User: The target is nucleotide pyrophosphohydrolase: MRHYGELEALVIAWAAQKGILENGTPRAQAMKTWEETDELITAIENDNREEVIDALGDILVTIIIQAEMQGLKLVDCLESAYNVIAKRTGKMVDGQFVKDK

The starting nanobody, numbered sequentially along its chain, is: QVQLVESGGGLVQTGDSLRLSCAASGRTLSEYDMGWFRQAPGKERELVAAIRGRRGRTYYADFAKGRFTISRDNAKNMLYLRMSSLKPEDTAVYYCAAADEYFSMLVREQYTYWGQGTQVTVSS

Predicted complex (target, then binder):
Amino acid sequence: MRHYGELEALVIAWAAQKGILENGTPRAQAMKTWEETDELITAIENDNREEVIDALGDILVTIIIQAEMQGLKLVDCLESAYNVIAKRTGKMVDGQFVKDK
Amino acid sequence: QVQLVESGGGLVQTGDSLRLSCAASGRTLSEYDMGWFRQAPGKERELVAAIRGRRGRTYYADFAKGRFTISRDNAKNMLYLRMSSLKPEDTAVYYCAAADEYFSMLVREQYTYWGQGTQVTVSS
């Protein structure tokens, strides 16, 4: 099984080879993330484990490519978000975390 | 490389139904996201409906919802657009188009392969 960092680099190389980085735009790539998220919802509603696995991978691929288009390291984005959520207090309401105040 | 050929256009009356067909050759349609576009005189080409290659999920422009149905037959390598309750404003040249699955099917500029178009004219 390949390490996450290796897979991320392979995705970026693949996107370059396919012309996604040259011919795509950040907005169009965000639309693709939306499409893949919609596929995940369908997979969940259909209780289809194989399609859930595929959709989660596809969403992550689109986010990796978006970060590359923006000149960002995705791990830095994740760390920034984690630093915020690690300081939050709150509780779960209706299956979602609701922060205090 | 895929070649796309539309058929089924013609002159119809307001309220009629019509089915457009798109025959693909060179590659299997299920490997592509597919779309129908239309272009009225003096207007930009606009998305009518799209269908995902792998799982067949569909999208419709607001004007098409409830009236048009995109579908495909993978065994025949055919894409279809069934149009019902046709109106004069549906008059346009209709194009079949294909995009690689890693591009957005909602973005016209990301469609690589296009048919020649088929004219649909809806009279009053």

Model: Every structure and binding effect here is computed rather than measured.

User: The first candidate is Y102P+L106E, in the binder's CDR3. Y102 rests against target W14, K18 and I20, and L106 against target M31 and E35. How does it fare?

Model: The calculation disfavors it and finds no reliable binding mode. Proline removes the aromatic ring, while glutamate likely repels target E35. The starting design remains the incumbent, the best so far and the basis for each new candidate.

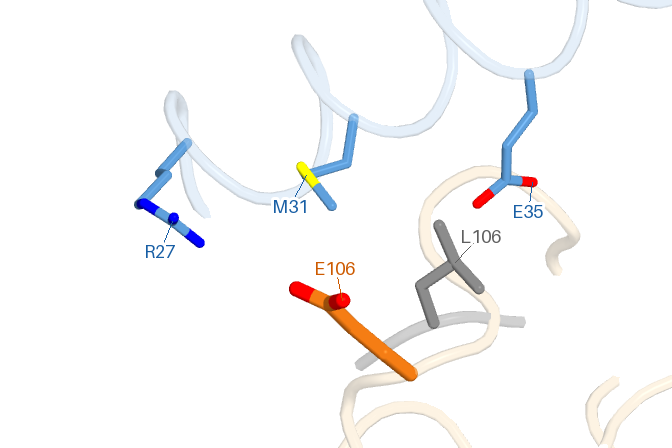
L106E overlaid on the earlier design's pose near target R27, M31 and E35, with the old side chain gray, the new one orange and target residues blue. Only one of the repeated predictions is pictured each time, with dashes for its possible hydrogen bonds; the text counts only contacts that most of the models share.

User: What about R55H+S104H? In CDR2, R55 forms salt bridges with target E39, E51 and D54, while S104 in CDR3 hydrogen-bonds to target E35.

Model: This is predicted to diminish binding sharply, and the pose becomes uncertain. Histidine is shorter than arginine and mostly neutral, probably a poor partner for that acidic cluster. It may also crowd the serine's site.

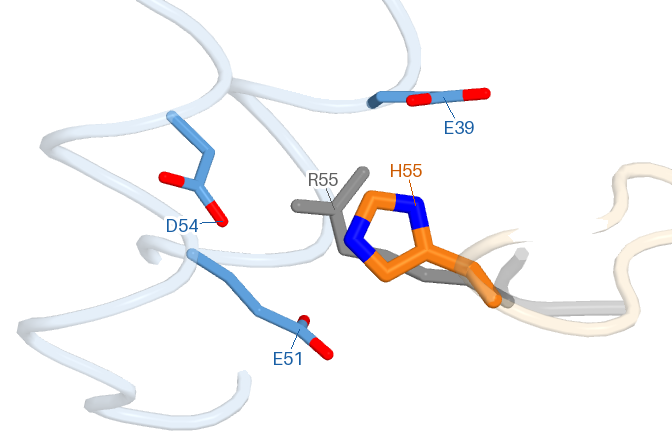
R55H with target E39, E51 and D54.

User: And R54L+E101G? R54 in CDR2 pairs with target D58, and E101 in CDR3 has a backbone hydrogen bond to target K32.

Model: It is strongly disfavored by the calculation, with no dependable placement. Leucine cannot form a salt bridge, and glycine may loosen CDR3.

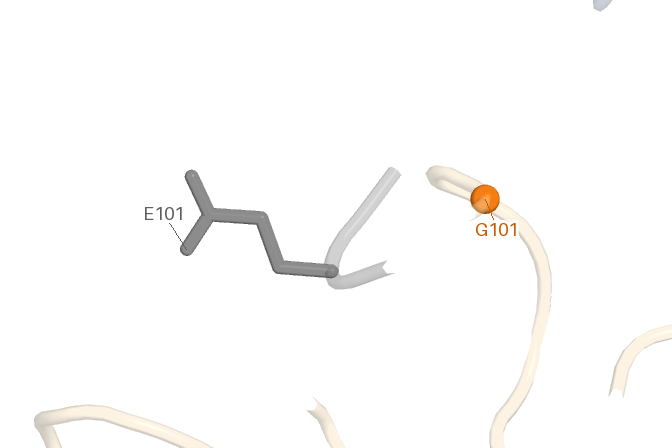
E101G overlaid on the earlier design's pose, with no target residue close enough to draw.

User: Next is R52T+Y102W. R52 in CDR2 bridges to target E36 and E39, though it lies near the like-charged target K32. Y102 meets target W14, K18 and I20.

Model: The pair is predicted to diminish binding, and no clear pose emerges. Losing the salt bridges may cost more than easing the repulsion gains, or tryptophan may fit poorly.

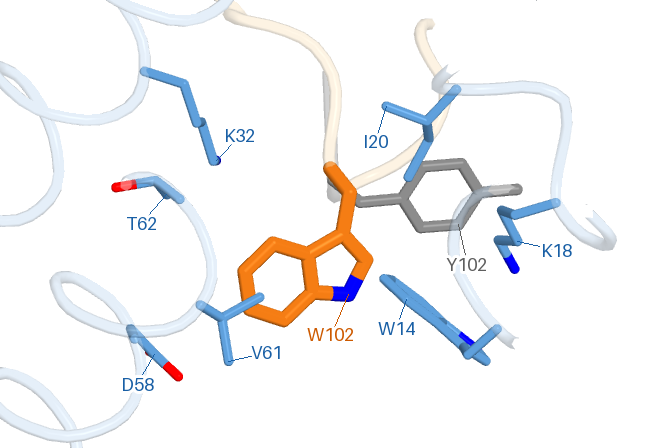
Y102W amid target residues including W14, K18 and I20.

User: How about R54K+M105A? R54 pairs with target D58, and M105 in CDR3 hydrogen-bonds to target E35 through the backbone.

Model: The calculation favors it, making it the incumbent. K54 keeps target D58 and also reaches target E36, while A105 preserves the backbone bond. Lysine may sit better between these acids, and methionine's side chain seems dispensable, but the credit cannot be divided.

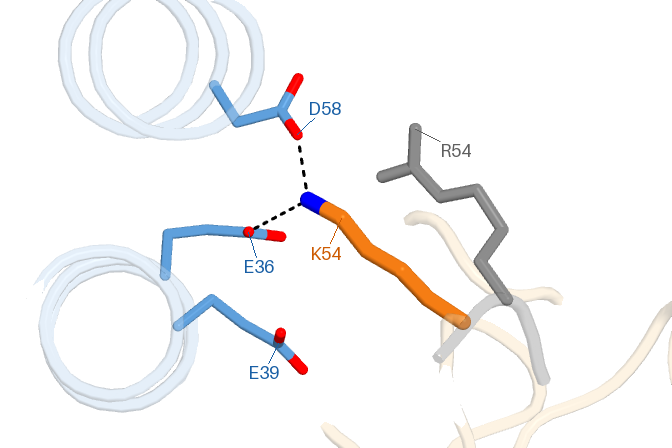
R54K with target E36, E39 and D58.

User: From there, what does S104R+A105L do? Both S104 and A105 hydrogen-bond to target E35.

Model: It is predicted to diminish binding greatly, leaving the pose unresolved. Although arginine complements glutamate, it may be too large here. Bulk at 105 is a weaker explanation, since methionine fits there in the starting design.

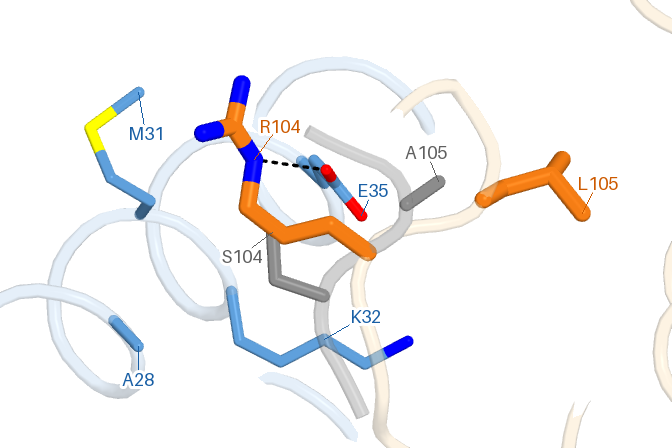
S104R+A105L with target A28, M31, K32 and E35.

User: Consider Y59W+L106F. Y59 in CDR2 lies against target W34 and D38, hydrogen-bonding to the latter. L106 now contacts target M31, W34 and E35, with a backbone bond to E35.

Model: This candidate is disfavored by the calculation. W59 only grazes its neighbors, and F106 keeps the packing but loses the backbone bond. Binder R57 gains contact with target E39, which apparently does not offset the lost hydrogen bonds.

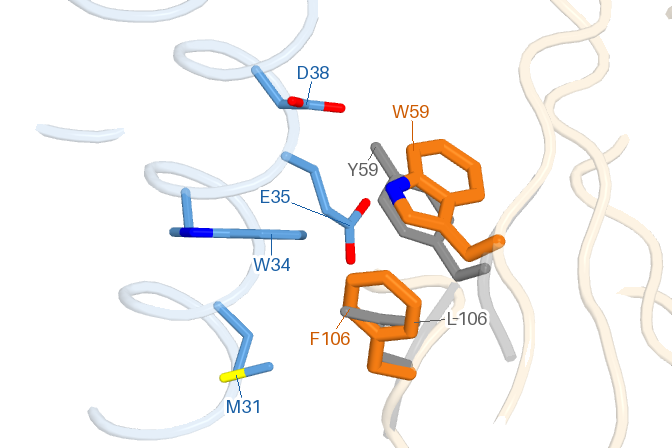
Y59W+L106F with target M31, W34, E35 and D38.

User: What of R57F+Y102I? R57 in CDR2 forms a salt bridge with target D38 and a hydrogen bond with target T42. Y102 covers target W14, K18 and I20.

Model: The calculation strongly disfavors it and cannot settle on a pose. Phenylalanine supplies neither polar interaction, and isoleucine may cover less of the tyrosine's patch.

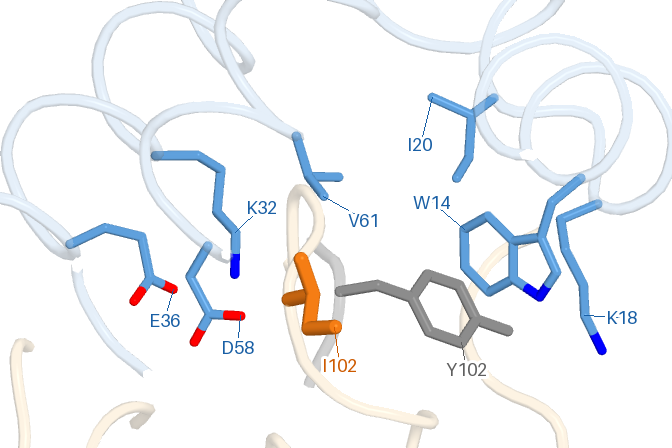
Y102I amid target residues including W14, K18 and I20.

User: And Y102W+A105D, changing that same tyrosine and the alanine whose backbone bonds to target E35?

Model: Predicted binding is greatly diminished, with no trustworthy pose. Aspartate beside target E35 is plausibly repulsive. Tryptophan is again paired with another mutation, so its own effect stays unclear.

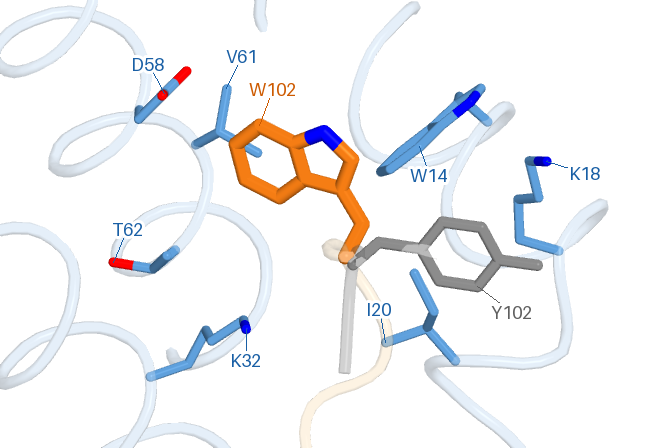
Y102W with target W14, K18, I20 and nearby residues.

User: Take F103V+S104F. F103 in CDR3 leans on target I20 and has a backbone bond to target K32. S104 bonds to target E35.

Model: It is heavily disfavored by the calculation, and its placement is uncertain. Valine may fall short of target I20, while phenylalanine at 104 adds bulk and removes the hydroxyl.

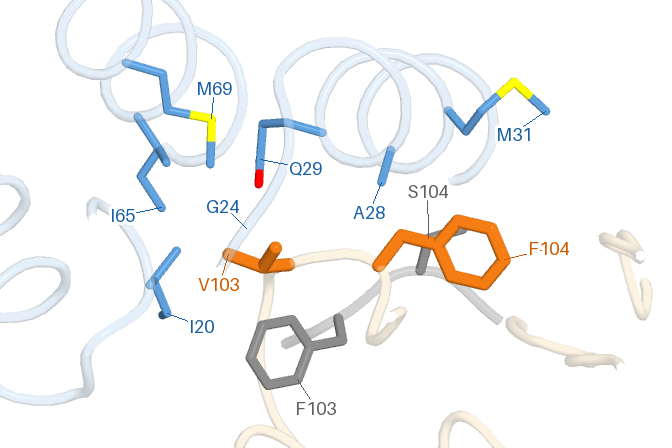
F103V+S104F amid target residues including I20, A28 and M31.

User: What happens with Y102R+F103Y? Y102 touches target W14, K18 and I20, and F103 touches target I20 and K32.

Model: These mutations are predicted to diminish binding sharply. R102 keeps the packing and adds a hydrogen bond to target K18's backbone. Y103 still meets target I20, but the backbone bond to target K32 disappears. That loss, or positive charge near the target's lysines, may contribute, though the contacts do not explain so large a drop.

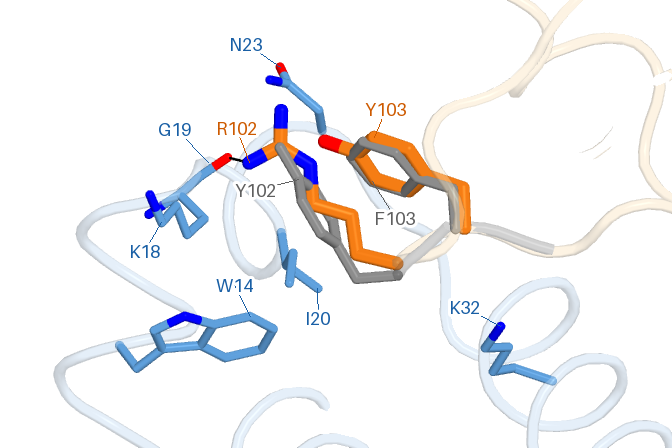
Y102R+F103Y with target residues including W14, K18, I20 and K32.

User: How does K54R+L106T compare? K54 bridges to target E36 and D58, while L106 nestles against target M31, W34 and E35.

Model: The calculation disfavors it. R54 makes no lasting contact, despite reaching target D58 in the starting design. T106 keeps the backbone bond and adds a side-chain bond to target E35, but gives up the packing. Hydrophobic contact may matter more here, though the reversion at 54 could also be responsible.

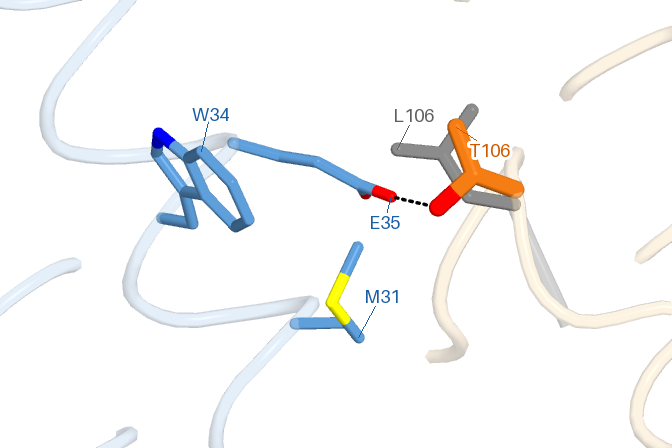
L106T with target M31, W34 and E35.

User: And R52N+R57S? R52 pairs with target E36 and E39, and R57 engages target D38 and T42.

Model: It is predicted to diminish binding. Both new side chains only brush the target. Binder R55 shifts from target E51 toward E36, E39 and D58, and binder K54 loses target E36. The remaining positive charges seemingly cannot cover the whole acidic surface.

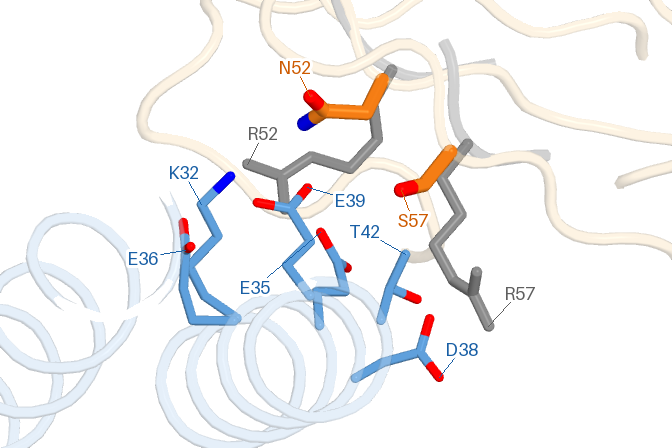
R52N+R57S with target K32, E35, E36, D38, E39 and T42.

User: What about Y102H+Q110N? Y102 sits on target W14, K18 and I20, and Q110 in CDR3 touches target A28.

Model: The calculation strongly disfavors this pair and offers no firm pose. Both replacements are smaller, so they may leave gaps.

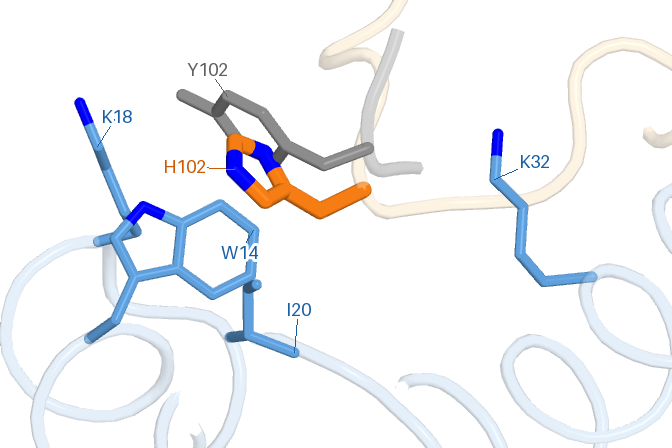
Y102H with target W14, K18, I20 and K32.

User: Now R52Y+F103N, where R52 bridges to target E36 and E39, and F103 contacts target I20 and K32?

Model: Binding is predicted to diminish steeply, without a convincing pose. Tyrosine lacks the charge those acids likely need, and asparagine is a poor hydrophobic partner for target I20.

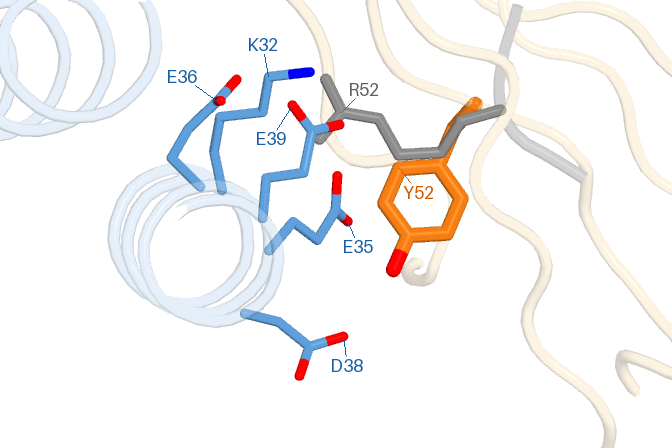
R52Y with target K32, E35, E36, D38 and E39.

User: And L29I+D33N, in CDR1? L29 has no persistent target contact, and D33 lies near the like-charged target E35.

Model: This is predicted to boost binding and becomes the incumbent. Neither new residue holds a contact, but binder R52 gains a salt bridge to target E35, while binder L106 loses its backbone bond there. Removing the repulsion, and perhaps freeing R52, is a plausible reason, though L29I may contribute.

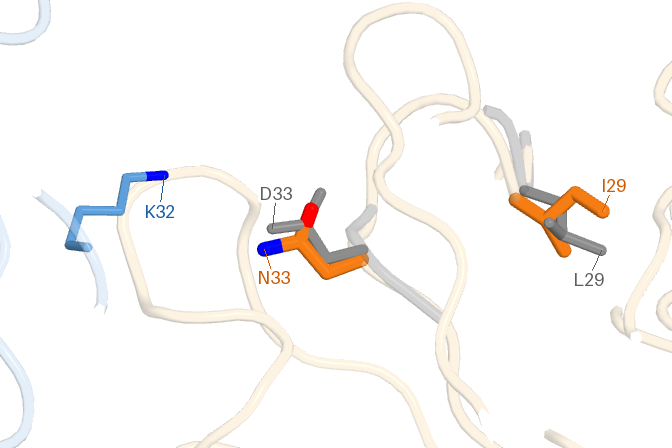
L29I+D33N with target K32.

User: Which design is best overall?

Model: The one carrying L29I+D33N+R54K+M105A. The calculation strongly favors it over the start, with moderate confidence in its interface: QVQLVESGGGLVQTGDSLRLSCAASGRTISEYNMGWFRQAPGKERELVAAIRGKRGRTYYADFAKGRFTISRDNAKNMLYLRMSSLKPEDTAVYYCAAADEYFSALVREQYTYWGQGTQVTVSS

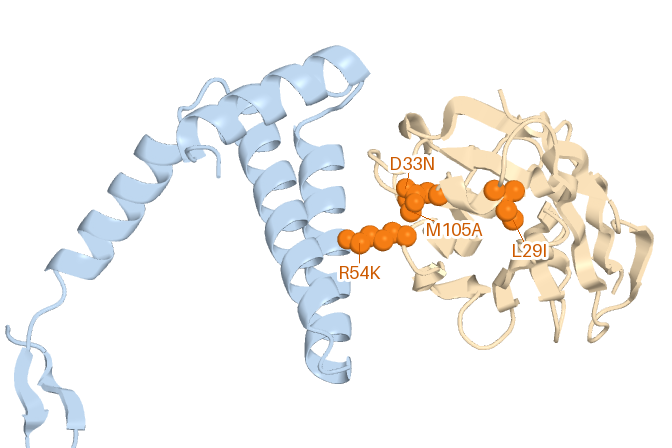
The final complex, with the target pale blue, the binder pale orange and side chains that differ from the start as orange spheres.

User: What does this target want from a binder?

Model: The predictions favor a positively charged CDR2 along the target's acidic helical surface: binder R52 for E35, E36 and E39, K54 for E36 and D58, R55 for E51 and D54, and R57 for D38 and T42. Binder Y59 adds a ring and hydroxyl against target W34 and D38.

In CDR3, they favor aromatic Y102 and F103 on the patch formed by target W14, K18 and I20, small S104 and A105 bonding to target E35, and aliphatic L106 against target M31 and W34. Binder V107 and Q110 cover target A28.

They argue against acidic side chains near target E35, neutralizing CDR2's positive charges, enlarging position 104 and replacing the CDR3 aromatics. Since every candidate combines mutations, these preferences for individual positions remain inferences.